Q: The target is a bacterial DUF3842 family protein, possibly a single domain of it: MKIIVIDGQGGKIGSILIKQLMQEMPEAEILAIGTNSAATGNMLKAGAYAGCSGENPVVVQCKDADIIAGPIGISIANSLLGEVTPKMANAVWKSRAEKILIPCHRCRLHIPGVEDKKISELIGEAVSIIKDIVSGKKTSVFSCME

The starting design is a 72-residue minibinder: DRRFQLDANTVARVYNDNGRLTVEAIDKRSGVTVRAILVHGQIIFTIAGAGDAELSQRLIEAAESIIREAAS

A model of the two together, with the target as the first chain:
């Protein structure tokens, strides 16, 4: 099971996500990919197994990922103040991985206390979804038989 | 729950999953599937399958529109 977490700027959403993933799935080996070295470093500190930075790691690592998680901006060209390139966004979408995308309003992370709690709760739900995928519990409601 | 045929290749379903209003939209040709999950007034998206930005954005927009209408 290859799990990658992509984030930019300060890596706050990616770091909270990785920290909670490690609490709920301590055996998981998460690859952190920052759009910049600060995001990567913070995600490594949060418990990522390995880290890399930049556009090409996103393009390469998305090809064989099973799960891609991060703020929804990782899928939107020119988002995160331009740190997410069109190539990065396209690599996320073209991947066969299941993408778990957290609504990201960077201004919310600047509001003391209240926004951090709401982001933590949203990320907790994302972690629950990832756990279900890893355990094989999640199926599409339109899926029935081959 | 409620079911929709959004176009010839796209179906969606609105349902409640463990107390959370949820929309699942699927492109039948590719199998790309988007879920929109309402949590504390915000929407988490999950996307399964290999697609492209245009298809995925259309499914996200459709699922978001449906979940906002269902929540109103």
């Amino acid at each position: 099971m290859k799990i990658i977490v992509i984030d930019g700027q300060g890596g706050k959403i990616g770091s909270i996500l990785i920290k909670q993933l490690m609490q709920e799935m301590p055996e998981a080996e998460i690859l952190a990919i920052g759009t910049n070295s600060a995001a990567t470093g913070n995600m490594l500190k949060a418990g990522a197994y390995a880290g890399c930075s930049g556009e090409n790691p996103v393009v390469v690592q998305c090809k064989d990922a099973d799960i891609i998680a991060g703020p929804i901006g990782i899928s939107i060209a020119n988002s995160l103040l331009g740190e997410v390139t069109p190539k990065m966004a396209n690599a996320v979408w073209k991947s066969r991985a299941e993408k778990i995308l957290i609504p990201c309003h960077r201004c919310r992370l600047h509001i003391p206390g209240v926004e951090d709690k709401k982001i933590s709760e949203l990320i907790g739900e994302a972690v629950s979804i990832i756990k279900d995928i890893v355990s094989g519990k999640k199926t599409s409601v339109f899926s029935c038989m081959e | 729950d409620r079911r929709f045929q959004l176009d010839a290749n796209t179906v969606a379903r609105v349902y409640n999953d463990n107390g959370r209003l949820t929309v699942e939209a699927i492109d039948k040709r590719s199998g790309v599937t988007v879920r929109a999950i309402l949590v504390h007034g915000q929407i988490i998206f999950t996307i399964a399958g290999a697609g492209d930005a245009e298809l995925s954005q259309r499914l996200i927009e459709a699922a978001e529109s449906i979940i906002r209408e269902a929540a109103s």

A: All structures and binding effects here are computed predictions that only experiments could confirm.

Q: What does G49S do to the binder?

A: It is predicted to destabilize the complex severely, so the starting design remains the running best. Binder G49 sits in a loop and hydrogen-bonds through its backbone to target K99. With serine, no reliable bound structure emerges. The loop may need glycine's small size or its unusual backbone freedom.

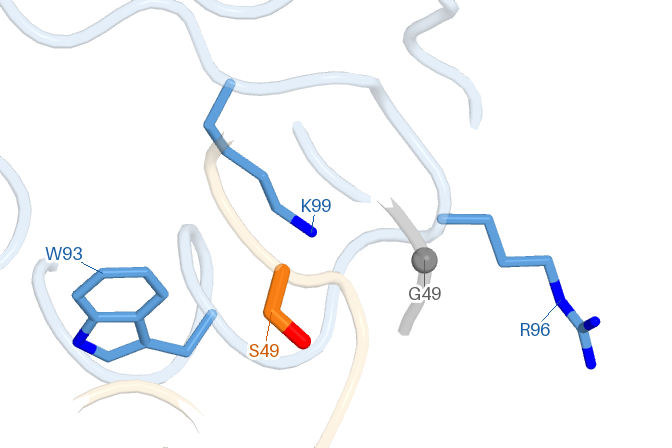
G49S overlaid on the earlier pose, with the old residue gray, the new one orange, and target W93, R96 and K99 blue. In every panel, a dashed line is a polar contact in that particular model; the text goes by what most predictions agree on, which may be fewer bonds.

Q: What about I44W?

A: This mutant is far less likely to bind, by the model, and is dropped. I44, on the binder's fifth strand, rests against target helix residues L122, E125 and I129. The mutant cannot be placed with confidence, which suggests that an indole ring is too bulky for this space.

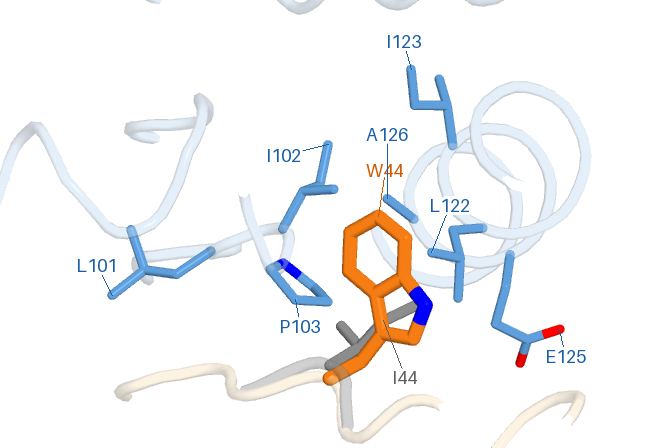
I44W overlaid on the earlier pose, among target residues including L122, E125 and A126.

Q: And R20E with I43Q?

A: The pair is predicted to diminish binding sharply and is not kept. R20, on the binder's third strand, forms a salt bridge with target E125, while binder I43 only grazes target P103. The mutant's binding mode is uncertain. Turning attraction to E125 into repulsion is a plausible cause, though neither change is tested alone.

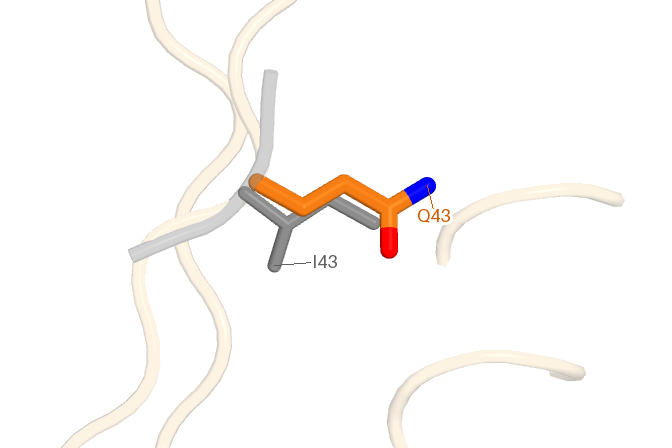
I43Q overlaid on the earlier pose, with no target residue near enough to draw.

Q: How do I26L and I47W fare together?

A: The mutant is predicted to bind more weakly, so the starting design stays. Binder position 26 touches target F142 either way. On the fifth strand, W47 retains isoleucine's contacts with target W93, K99 and L101 and adds S75. Binder T46 gains target I100, but binder A53 loses W93. The larger ring may disturb nearby packing.

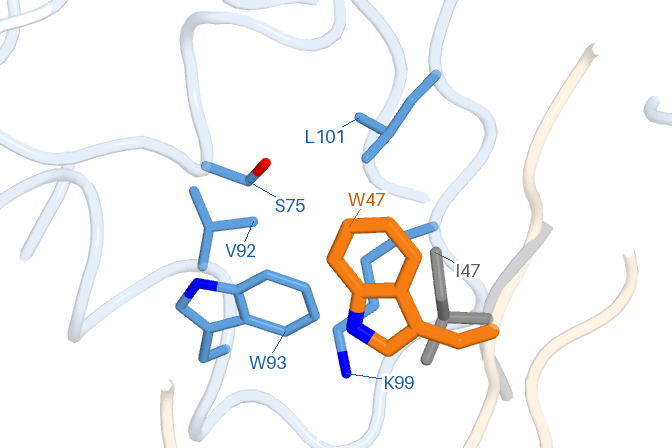
I47W with target S75, V92, W93, K99 and L101.

Q: What happens with V11P?

A: It is predicted to boost binding and becomes the running best. On the binder's second strand, valine and proline both lie against target F142, so the contacts do not explain the gain. Proline restricts the backbone and might favor a useful local shape.

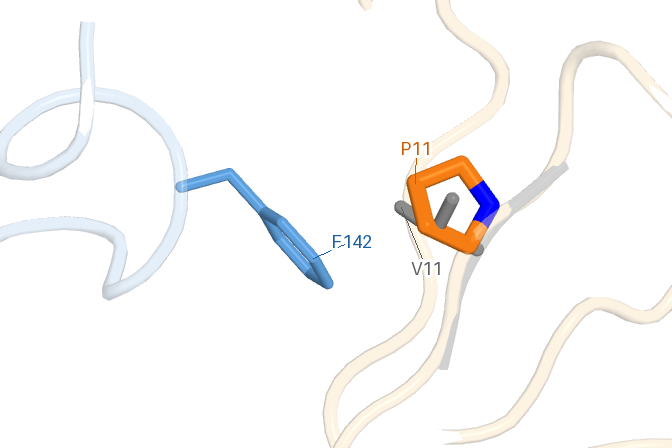
V11P beside target F142.

Q: What about P11S, Y15F and Q57R?

A: Together they are predicted to destabilize the complex greatly, and the V11P design stands. Binder P11 and Y15 lose their hold on target F142 and V141, respectively. In the binder's helix, Q57 brushes target S75, I76 and W93, whereas arginine finds no lasting partner. Binder R13 also loses F142, and binder E24 loses target S140. Loosening along this target stretch may explain the decline.

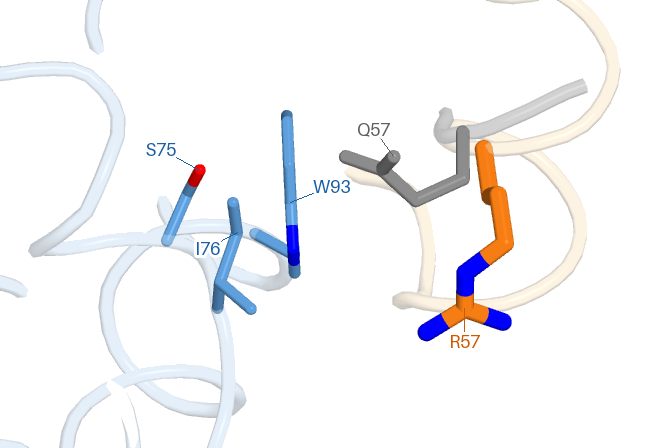
Q57R with target S75, I76 and W93.

Q: How does the combination of R13E, I43P and I47V do?

A: This mutant is predicted to bind more tightly, and all three changes carry forward. Binder position 13 shifts from target F142 to V141, and P43, like isoleucine, only skims target P103. V47 gives up target L101 but keeps W93 and K99, including the backbone hydrogen bond to K99. Binder R3 gains contact with F142 and a hydrogen bond to the V141 backbone. Valine suits a strand, but the credit cannot be divided.

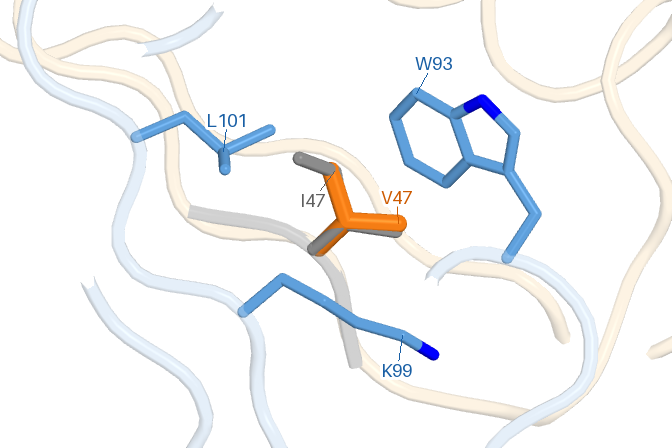
I47V with target W93, K99 and L101.

Q: What does G51A do?

A: It is predicted to diminish binding and is set aside. This binder loop position keeps its backbone hydrogen bond to target W93. Farther away, binder R3 loses target F142, and binder E24 loses its hydrogen bond and packing with target S140. The added methyl may strain the loop and shift how the binder sits.

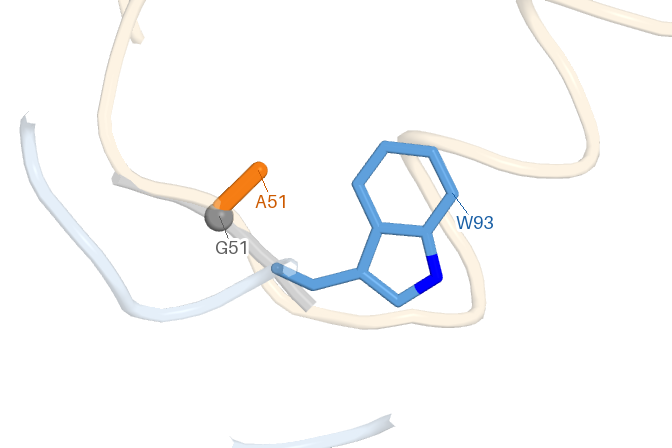
G51A beside target W93.

Q: And E24K, F45L and D52N?

A: By the model, this mutant is much less likely to bind, so the running best holds. Binder E24 hydrogen-bonds to target S140 and the V141 backbone, binder F45 leans on target I72, and binder D52 lightly meets target W93. No dependable complex is found after the changes. Lysine cannot accept hydrogen bonds as glutamate does, and leucine offers less surface than phenylalanine, so either could contribute.

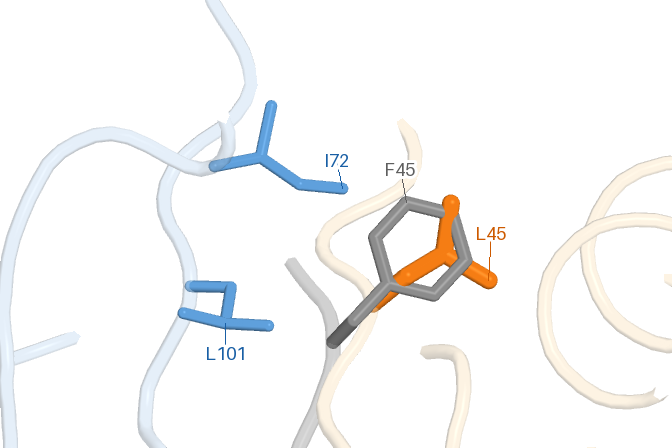
F45L overlaid on the earlier pose, with target I72 and L101.

Q: What comes of K28R with A48R?

A: Predicted binding is about the same, and neither change is kept. Binder loop position 28 loses target M145, while R48 makes fuller contact with target E98 than alanine does. Binder R3 loses its hydrogen bond to target V141, and binder A53 loses target W93. The gain and losses may offset each other.

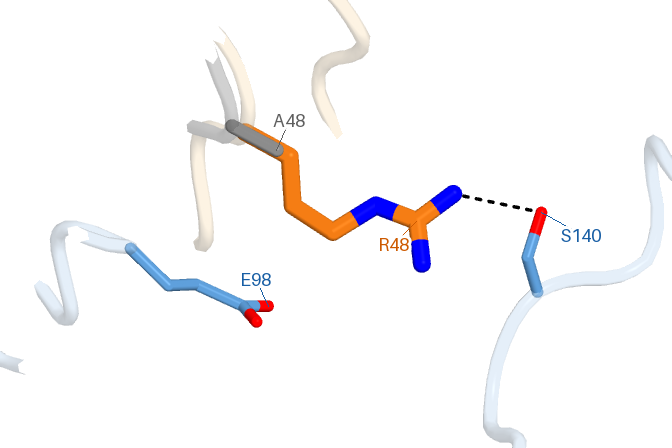
A48R with target E98 and S140.

Q: What about Q42L and I60M?

A: They are predicted to stabilize the complex, giving a new running best. On the binder's fifth strand, L42 keeps target L122 and adds P103. From the binder's helix, M60 keeps target W93 and also reaches I72. Binder H40 gains target K118, although binder R3 loses target V141 and F142, and binder E24 no longer packs against target S140. Both new side chains appear to cover more nonpolar surface, but their separate effects are unknown.

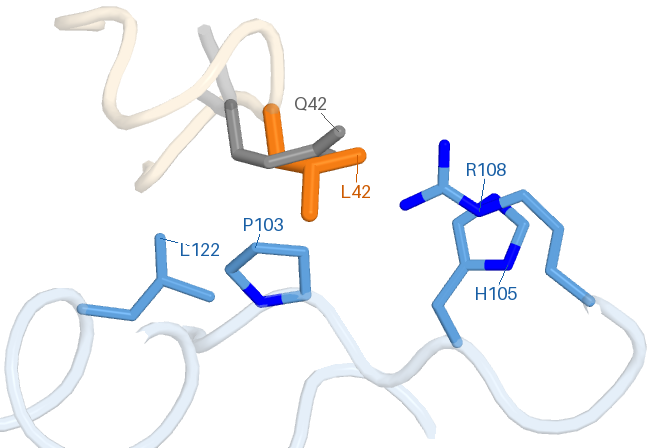
Q42L with target P103, H105, R108 and L122.

Q: How do T46Y and V47H turn out?

A: The mutant is predicted to bind far more weakly and is discarded. Binder T46 has only glancing contact with target E98, K99, I100 and I129, while binder V47 lies against target W93 and pairs with the K99 backbone. The mutant has no trustworthy placement. Tyrosine may crowd the strand, and polar histidine may be a poor substitute for valine beside W93.

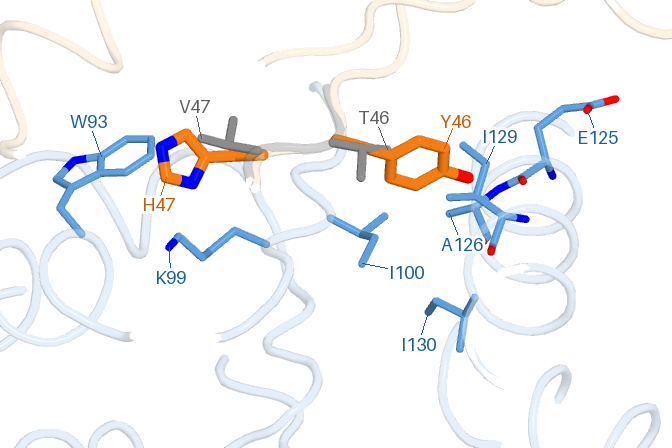
T46Y and V47H overlaid on the earlier pose, with target residues including W93, K99, I100 and I129.

Q: And A48R paired with S56P?

A: The predicted stability of the complex is essentially unchanged, so the running best stays. Binder R48 only grazes target E98, and P56 in the helix touches target W93 as serine does. Binder T46 gains target I100 and I129, and binder D52 forms a salt bridge with target K94, yet these additions bring no clear benefit.

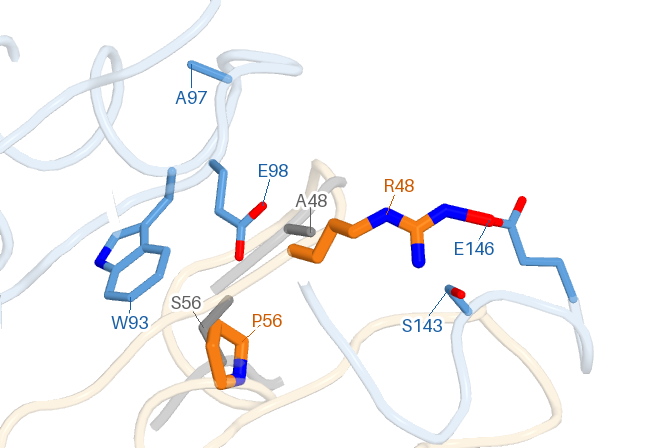
A48R and S56P with target residues including W93, A97 and E98.

Q: What do F45L and V47D do?

A: They are predicted to destabilize the complex badly and are left behind. Binder F45 and V47 form backbone hydrogen bonds with target L101 and K99, while their side chains cover target I72 and W93. No convincing bound arrangement remains. Burying aspartate's charge is probably costly, and losing the aromatic ring may be too.

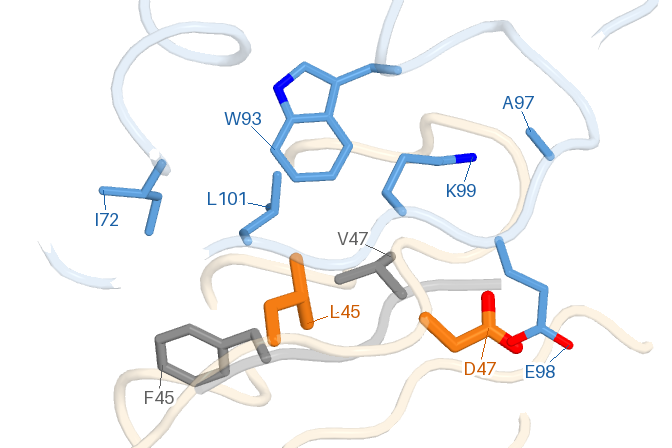
F45L and V47D overlaid on the earlier pose, with target residues including I72, W93, K99 and L101.

Q: What about F45L alone?

A: It is predicted to diminish binding drastically, so F45 stays. The model again cannot settle on a complex. Leucine could in principle make the same backbone bond to target L101, which points to the side chain's fit against target I72. This change could be enough to account for both earlier mutants that contain it.

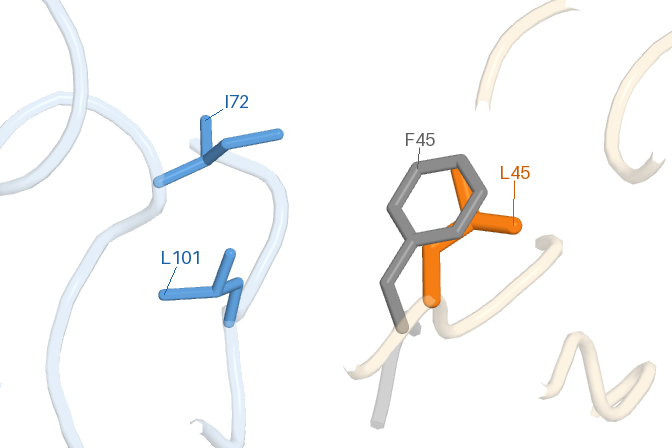
F45L overlaid on the earlier pose, beside target I72 and L101.

Q: How does D52E fare?

A: The mutant is about as likely to bind, by the model, and is not adopted. In the binder's loop, aspartate just brushes target W93, whereas the longer glutamate forms a salt bridge with target K94. Binder V47 and A50 also gain target K99 and K94, respectively. The charge pair may do little more than replace interactions with water.

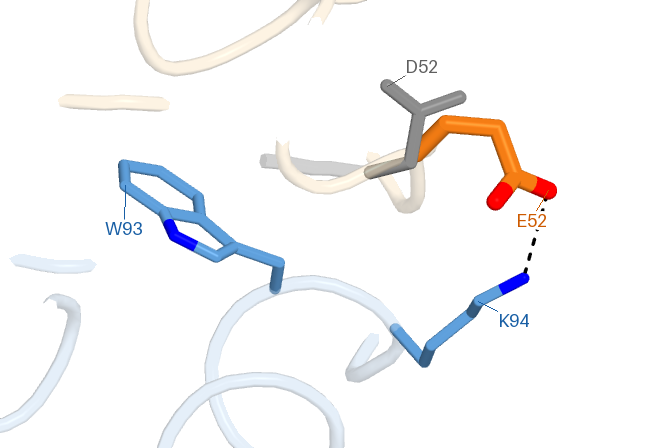
D52E with target W93 and K94.

Q: What happens with R20Y, A48R and G51A?

A: This mutant is predicted to bind much more weakly, leaving the running best in place. Tyrosine cannot reproduce binder R20's salt bridge to target E125. Binder A48 sits loosely by target A97 and E98, and binder G51 bonds to the target W93 backbone, but the new contacts are too uncertain to read. Since G51A is unfavorable alone and A48R appears in two neutral mutants, R20Y and G51A are the likelier causes.

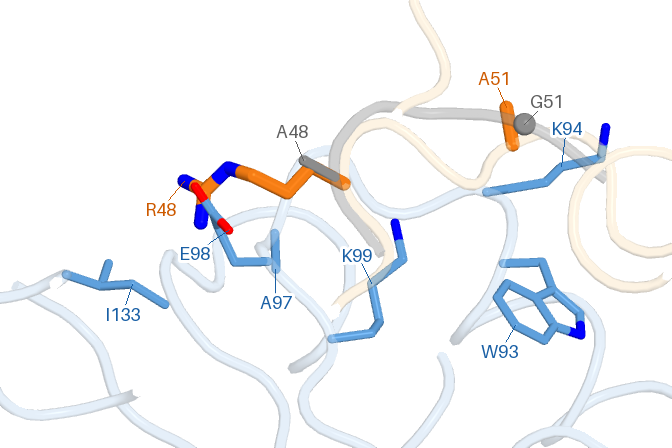
A48R and G51A overlaid on the earlier pose, with target residues including W93, A97 and E98.

Q: And F45W with A53I?

A: The pair is predicted to diminish binding greatly and is not carried forward. Binder W45 retains target I72 and the backbone bond to L101, while I53 in the helix keeps target W93 and adds N90. Binder I37 and T46 both gain target I129. These contacts do not explain the decline, though the larger side chains may introduce strain.

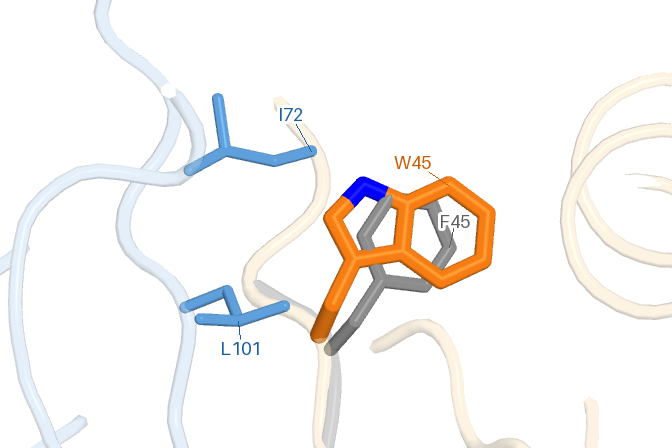
F45W with target I72 and L101.

Q: What about I44F, A50Y and D52V?

A: The model makes this mutant far less likely to bind, and it is dropped. Binder I44 nestles against target L122 and E125. In the binder's loop, A50 skims target W93 through R96 and K99, and D52 grazes W93. The mutant yields no reliable bound structure. As with I44W, an aromatic ring may be too large, though the loop changes could share the blame.

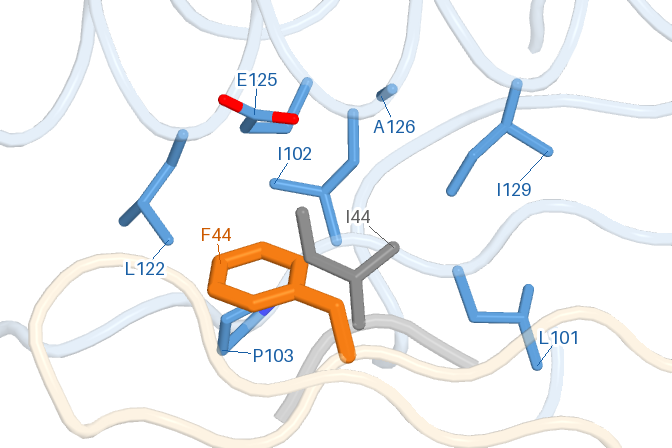
I44F overlaid on the earlier pose, among target residues including L122, E125 and I129.

Q: Which design is best overall?

A: The one carrying V11P, R13E, Q42L, I43P, I47V and I60M. It is predicted to bind far more tightly than the starting design, with a confidently modelled interface. Its sequence is: DRRFQLDANTPAEVYNDNGRLTVEAIDKRSGVTVRAILVHGLPIFTVAGAGDAELSQRLMEAAESIIREAAS

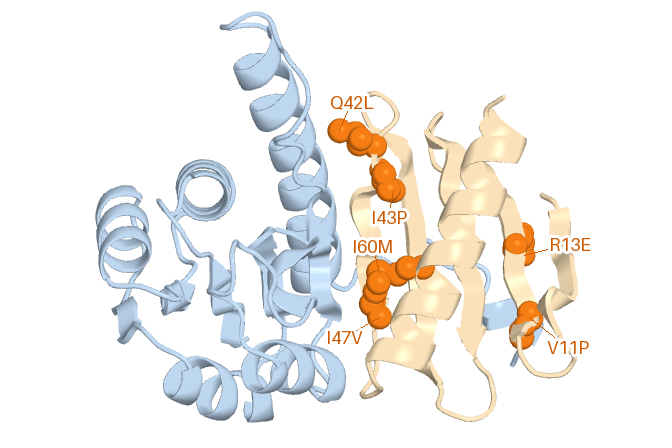
The final complex, with the target pale blue, the binder pale orange and the changed side chains as orange spheres.

Q: What does this target want from a binder?

A: The predictions favor a binder strand whose backbone pairs with target K99 and L101 and carries nonpolar side chains of closely matched size. That means phenylalanine at 45 against target I72, isoleucine at 44 against target L122 and E125, and compact valine at 47 against target W93. Binder L42 and M60, favored as a pair, extend this packing to target P103 and I72.

They also favor glycines at binder positions 49 and 51, whose backbones bond to target K99 and W93, and proline at 11. Binder A53 and S56 help cover W93, and binder Y15 and I26 cover target V141 and F142. Binder H40 hydrogen-bonds to target E121. The salt bridge from binder R20 to target E125 looks worth keeping, though R20 is only replaced alongside other changes.

The predictions argue against tryptophan at 44, leucine at 45, serine at 49 and alanine at 51. Combined mutants also cast doubt on phenylalanine at 44, tryptophan at 45, and bulky or polar residues at 47. Arginine at 48 and glutamate at 52 bring no clear predicted gain, so fit along the paired strand appears to matter more than added contacts around it.